Interviewer: The target is small ribosomal subunit protein uS15 from Bacteroidota, with this sequence: MPRDENFGKLKKQKKMPLTKEKKAEVINNFGGKATNTGSIEGQIALLTERISQISSHLQVNKKDFSTHRGLMQLVGKRKRLLNYMQKHNLTGYRQLIEKLGLRK

The starting design is a 90-residue minibinder: PEISEYLIEAAAEIVLEYMKEHGEDADDAFEDVLSSKEVGEAVLERFKEMAGEENAEEAEEEFFDVTGKAKYLEELRDLTVERAEELLAQ

Predicted structure:
Amino acid sequence: MPRDENFGKLKKQKKMPLTKEKKAEVINNFGGKATNTGSIEGQIALLTERISQISSHLQVNKKDFSTHRGLMQLVGKRKRLLNYMQKHNLTGYRQLIEKLGLRK
Amino acid sequence: PEISEYLIEAAAEIVLEYMKEHGEDADDAFEDVLSSKEVGEAVLERFKEMAGEENAEEAEEEFFDVTGKAKYLEELRDLTVERAEELLAQ
Repeated sequence: MPRDENFGKLKKQKKMPLTKEKKAEVINNFGGKATNTGSIEGQIALLTERISQISSHLQVNKKDFSTHRGLMQLVGKRKRLLNYMQKHNLTGYRQLIEKLGLRK
Repeated sequence: PEISEYLIEAAAEIVLEYMKEHGEDADDAFEDVLSSKEVGEAVLERFKEMAGEENAEEAEEEFFDVTGKAKYLEELRDLTVERAEELLAQ
């Protein structure tokens, strides 16, 4: 089966009603740095840790092709999240890159 | 250290074919190519072919060394995307 079917069929359009409680939750998450770290900055940090662990594994198990494919996917996902962050929060992006030692 | 131009060219040729077949840009195509078992092995086999039989073992070793470290993998992506886009523009 083409991956376009798998990928495209999971994409859903907006159709939910919002309650006052849900709106308050969204506003709180938008304003709270600690509650928002688990969204993009936290995901990038977690991906960086997993990438490091997998890279170390591959230095010992060099021909583990399935793990190489996993590394490719994680690196790609991190790149997409970093590109998004660069476009929407350049200052945070620069601080995160420096903190995680990415690029240069 | 330095990524072989044969590896870059092999990846770019296959990425370019993938771009034309699936209508993807080079970045997405690179990720899909190297995430696929069959297509990713094609990149390795093409690289070994371009390097020559006498260098096939060294080419295979380089392929796994480059794709096994995130920094080298990201460098390969940038070089492959650039080369694939050059080939597309010809």

How does it sit on the target?

Designer: The structures and binding effects here are plausible, but all are computed rather than measured. The binder lies against a mostly helical surface. Its E41, F63 and F64 gather around the target's F65, with F64 also reaching the target's K62, K63 and H68. Binder T67 hydrogen-bonds to that histidine and joins L34 and L73 against the target's M72. Binder L73 and E74 cover the target's V75, while K37 and R77 rest on the target's R69 and K79. Salt bridges link binder E31, E60, D65 and E74 to target R80, K63, K62 and R78, respectively.

Interviewer: How would the binder mutation E24V change the interaction?

Designer: It likely wouldn't change predicted binding. Position 24 is in a loop, where neither glutamate nor valine keeps contact with the target. The starting design stays.

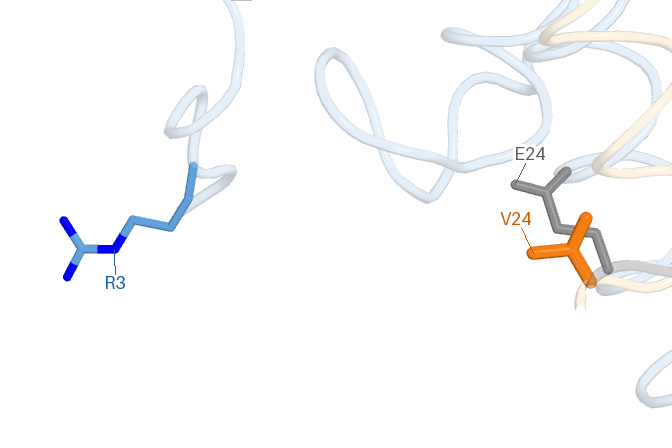
E24V is shown with target R3, with the old side chain gray, the new one orange and the target residue blue. Throughout, dashed lines are the polar contacts of just the one model drawn; some don't hold up in repeat predictions, and the text doesn't count them.

Interviewer: What is the net effect of D32L together with E60T?

Designer: A predicted loss in binding, so both are dropped. D32 in helix 2 has no lasting target contact, while E60 in helix 4 forms a salt bridge with the target's K63. Threonine lacks the charge for that pairing, which may matter, but the variant can't be placed reliably on the target and neither mutation can be blamed alone.

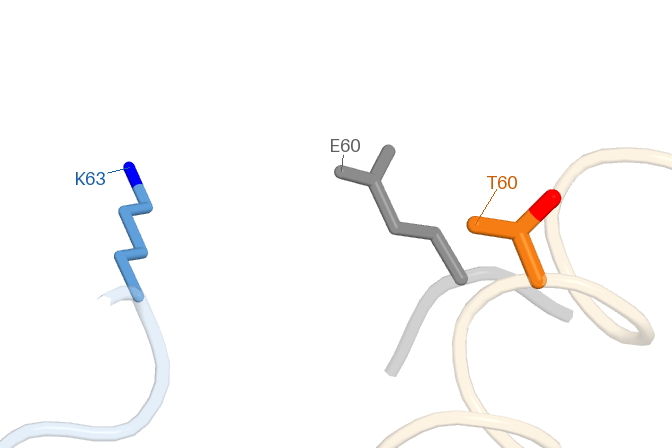
E60T is shown with target K63.

Interviewer: True or false: S35F would cost the binder some binding.

Designer: True, binding is predicted to fall, and serine stays. From helix 2, it grazes the target's R69, M72 and Q73. A phenyl ring may be too bulky there, though this variant has no dependable pose to confirm that.

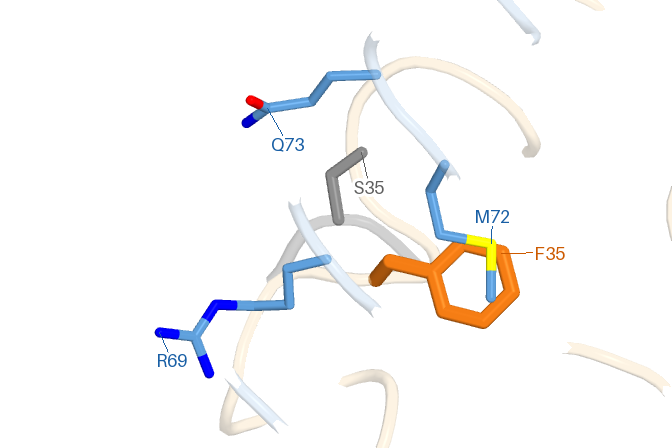
S35F is laid onto the earlier design's pose beside target R69, M72 and Q73.

Interviewer: How would R77M change the interaction?

Designer: It is predicted to strengthen it. Both side chains lie against the target's K79 from helix 5. Arginine puts a positive charge beside a positive lysine, so methionine plausibly keeps the packing while removing the repulsion. This variant becomes the best design so far.

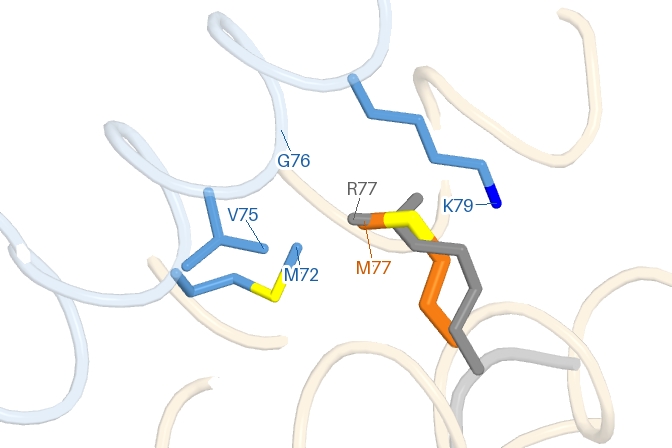
R77M is shown with target M72, V75, G76 and K79.

Interviewer: What is the net effect of adding E31F to that design?

Designer: Essentially none on modelled binding, so E31 stays. This helix 2 position trades its salt bridge with the target's R80 for packing against the target's V75, G76 and K79. Elsewhere, binder K69, L73 and D78 lose their respective contacts with target Q59, L71 and K79. The gains and losses may cancel.

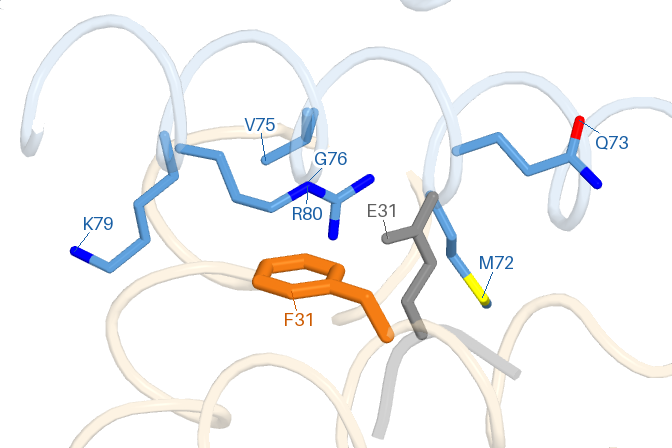
E31F is shown with target V75, G76, K79 and R80.

Interviewer: True or false: L34M with F64L would cost some binding.

Designer: False; the predicted gain is large, and both join R77M in the best design so far. In helix 2, methionine meets the target's M72 as leucine did. In helix 4, leucine takes over phenylalanine's contacts with the target's F65 and H68. Binder E31 also picks up the target's M72, while binder E41 leaves the target's F65. A flexible methionine and a smaller leucine may fit the same surface better, but the contacts change little, and the credit belongs to the pair.

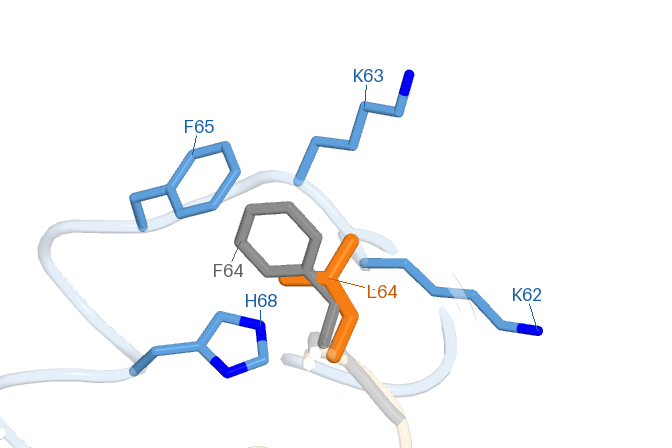
F64L is shown with target K62, K63, F65 and H68.

Interviewer: How would Y18E affect the interaction?

Designer: It is expected to weaken it, so tyrosine stays. Neither residue has a steady hold on the target from helix 1, yet binder D27 loses its salt bridge to the target's K79. Replacing an aromatic ring with a charge might disturb the binder's own packing, but no direct contact explains the result.

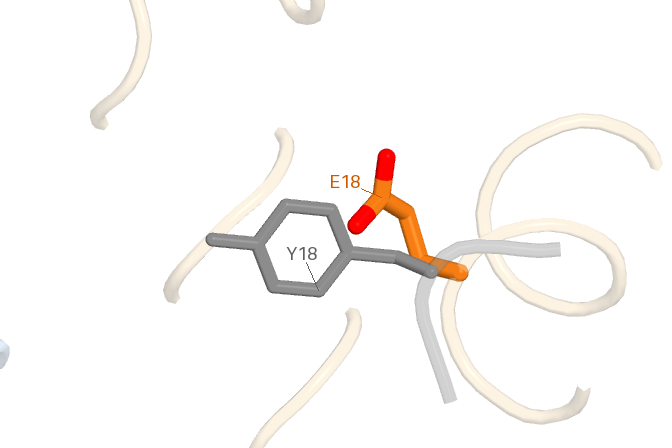
Y18E is shown with no target residue close enough to draw.

Interviewer: What does E82A do to binding overall?

Designer: There is no net effect in the prediction, and it isn't kept. This helix 5 position doesn't engage the target with either side chain.

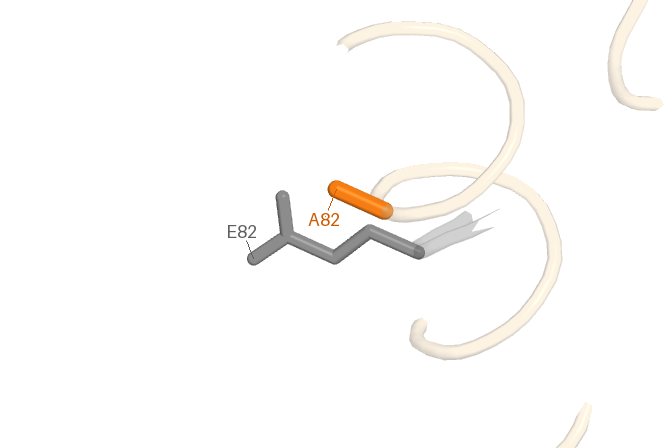
E82A is shown with no target residue within drawing range.

Interviewer: True or false: S35L would give up some binding.

Designer: True, and the predicted loss is large. Serine now rests against the target's Q73, and leucine reaches the target's R69 as well. However, binder F30 and E31 both lose the target's M72. As with phenylalanine, a larger side chain may keep helix 2 from settling closely, so S35 stays.

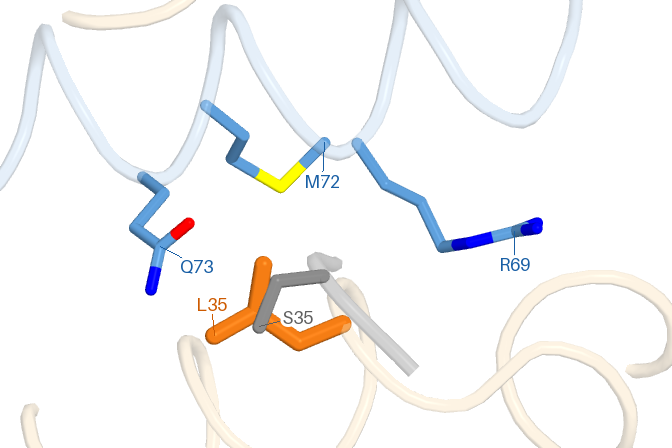
S35L is shown with target R69, M72 and Q73.

Interviewer: How would L64F with A70I change the interaction?

Designer: They would weaken it greatly, by the prediction, and neither is kept. The restored phenylalanine adds the target's K62 and K63 to its contacts with F65 and H68. In helix 5, alanine only brushes the target, whereas isoleucine presses on the target's I51 and L71. Binder E41 and F63 also gain the target's F65, and binder G68 makes a backbone hydrogen bond to the target's S55. These added contacts don't explain the loss. Extra bulk at either position may change how the binder sits.

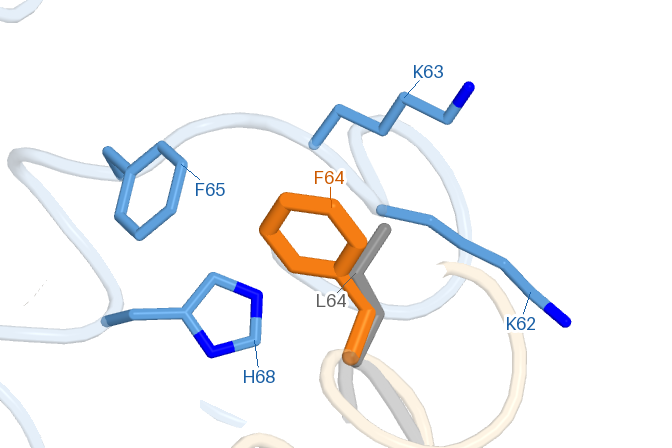
L64F is shown with target K62, K63, F65 and H68, with the old binder laid onto the new pose.

Interviewer: What is the net effect of E31W?

Designer: A net loss in computed binding, so glutamate stays. Tryptophan lies against the target's V75 and G76, giving up the target's M72 and the salt bridge to its R80. Binder T67 gains the target's M72, but binder D27, F30 and L73 lose target K79, M72 and L71, respectively. Since phenylalanine was tolerated in an earlier design, the larger ring's disruption of its neighbours may matter more than the missing charge.

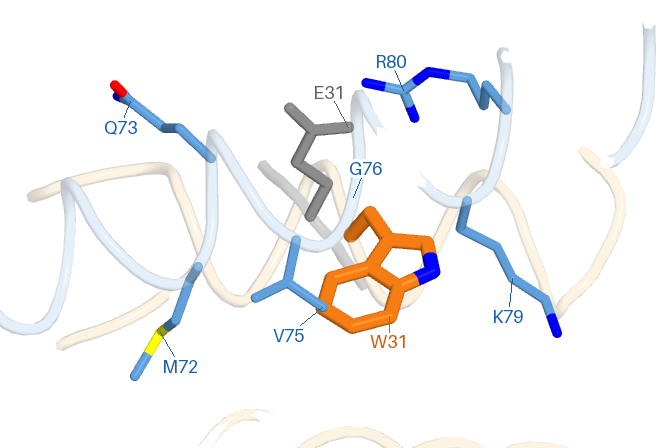
E31W is shown with target M72, V75, G76 and R80.

Interviewer: True or false: D25S with E82A would cost some binding.

Designer: False; predicted binding is retained, though the pair isn't carried forward. Loop position 25 and helix position 82 have no persistent target contact before or after.

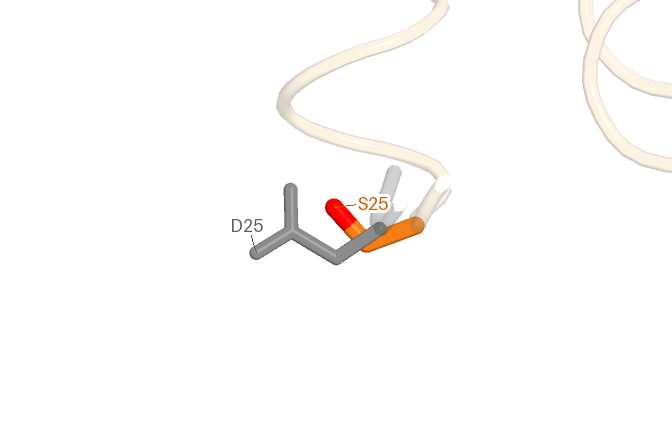
D25S is shown with no target residue near enough to draw.

Interviewer: How would P1M with D65K change the interaction?

Designer: They are expected to leave it about the same, and neither is kept. Position 1 stays off the target. D65 in helix 4 began with a salt bridge to the target's K62, but only skims it in the best design so far. Lysine makes no steady contact, so there may be little to lose. Binder K69 also lets go of the target's Q59.

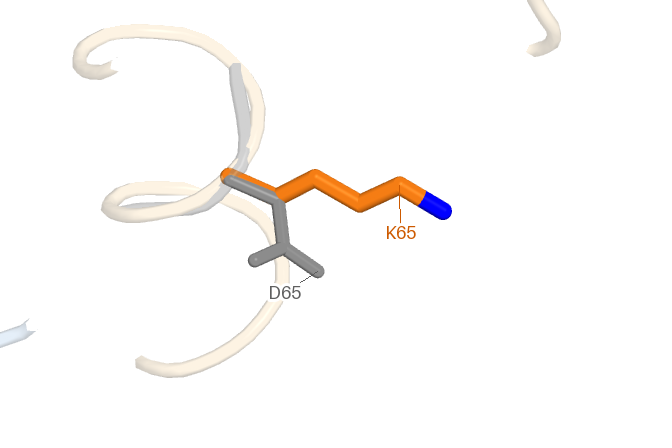
D65K is shown with the old binder laid onto the new pose and no target residue close enough to draw.

Interviewer: What is the net effect of combining E31P and L64R?

Designer: A large predicted loss, so both are dropped. Proline touches the target's G76 in place of M72 and R80, and arginine keeps the target's F65 but loses H68. Binder D27 and F30 lose target K79 and M72, although binder T67 gains that methionine. Proline can distort a helix, and arginine brings positive charge near the target's lysines. Either or both could be responsible.

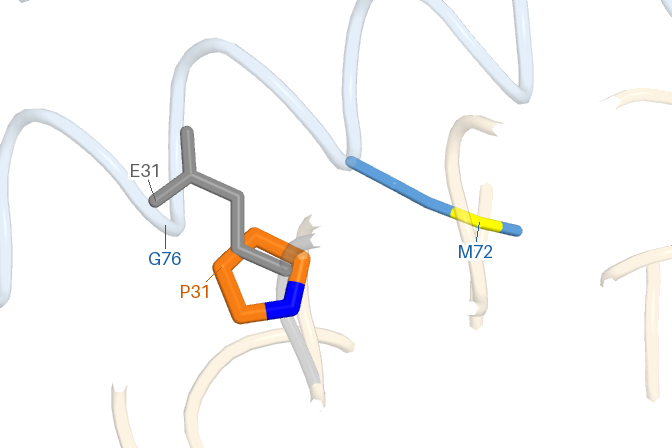
E31P is shown with target M72 and G76, with the old binder laid onto the new pose.

Interviewer: True or false: L73E would cost the binder some binding.

Designer: True, modelled binding drops sharply, and leucine stays. From helix 5, it covers the target's L71, M72 and V75. Glutamate keeps M72 and V75 but loses L71, and burying a charge against this nonpolar patch is probably costly. Binder E31 and K69 also lose target M72 and Q59, while binder L44 gains the target's F65.

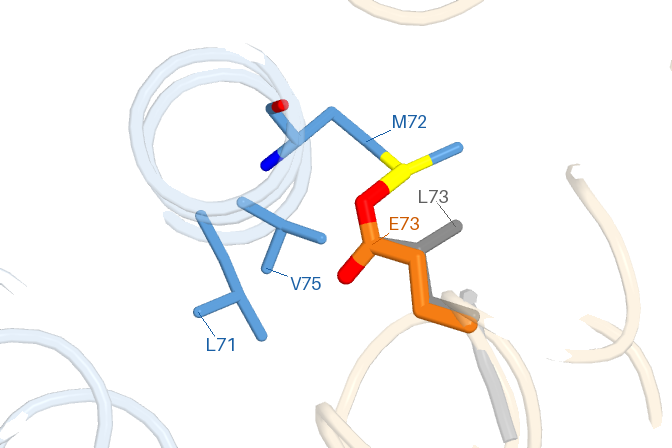
L73E is shown with target L71, M72 and V75.

Interviewer: How would L64H with T67S alter the interaction?

Designer: They are predicted to weaken it greatly, and neither is kept. Where leucine sits against the target's F65 and H68, histidine only grazes H68. In the same binder helix, threonine's hydrogen bond to the target's H68 becomes a backbone one with serine, and binder S35 loses the target's Q73. Poorer nonpolar packing at 64 is a plausible cause, but T67S may contribute.

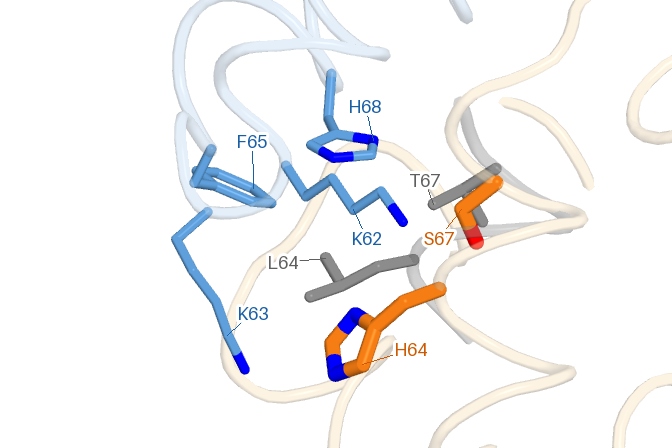
L64H and T67S are shown with target K62, K63, F65 and H68.

Interviewer: What is the net effect of K37Q?

Designer: No appreciable change is predicted, so lysine stays. From helix 3, glutamine leans on the target's R69 just as lysine does.

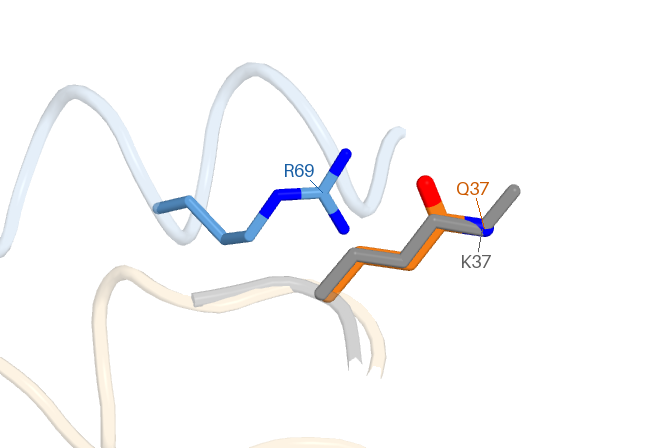
K37Q is shown with target R69.

Interviewer: True or false: K37E would cost some binding.

Designer: False; computed binding holds about level, and lysine again stays. Glutamate also rests on the target's R69, without forming the salt bridge their opposite charges might suggest. Positive, neutral and negative side chains fare alike, so charge seems to matter little here.

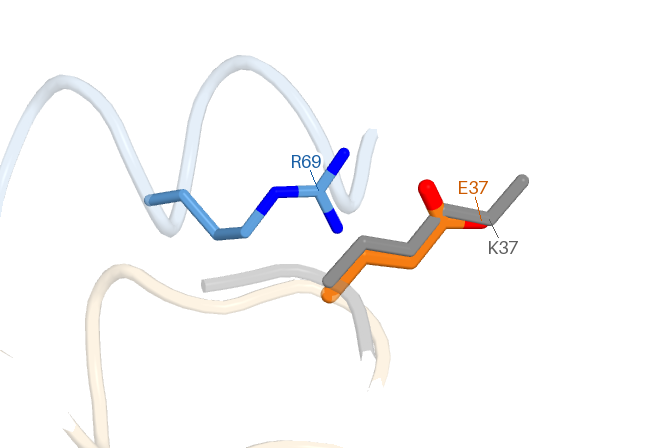
K37E is shown with target R69.

Interviewer: Which design comes out best overall?

Designer: The one carrying L34M, F64L and R77M. It is predicted to bind far better than the start, with a confidently modelled interface. Its sequence is: PEISEYLIEAAAEIVLEYMKEHGEDADDAFEDVMSSKEVGEAVLERFKEMAGEENAEEAEEEFLDVTGKAKYLEELMDLTVERAEELLAQ

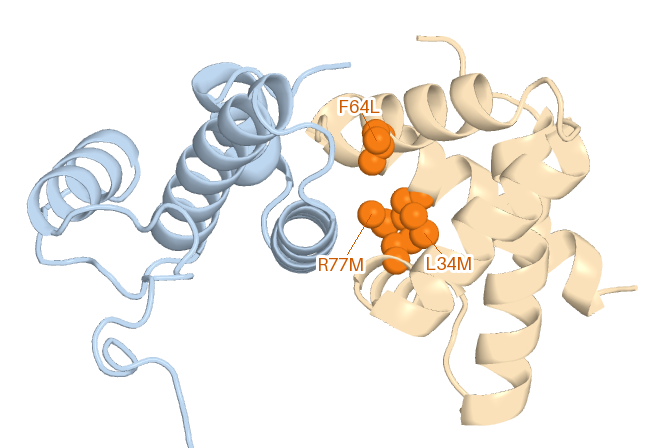
The final complex is shown with the target pale blue, the binder pale orange and the side chains that differ from the start as orange spheres.

Interviewer: What does this target want from a binder?

Designer: The predictions favor a nonpolar center that fits without excess bulk. Binder F30, M34 and L73 cover the target's M72, with L73 extending to its L71 and V75. Binder L64 meets the target's F65 and H68, and T67 hydrogen-bonds to that histidine. M34 and L64 are supported as a pair.

Around that center, the target is positively charged. Uncharged methionine is favored over arginine at binder position 77, and acidic D27, E31, E74 and D78 pair with the target's R78, K79 and R80. Binder position 37 tolerates either charge.

The predictions also favor keeping serine at 35 and tyrosine at 18, and avoiding bulky residues at 35, tryptophan at 31 and glutamate at 73. They disfavor proline at 31, isoleucine at 70, serine at 67, and phenylalanine, arginine or histidine at 64, though that evidence comes only from paired mutations.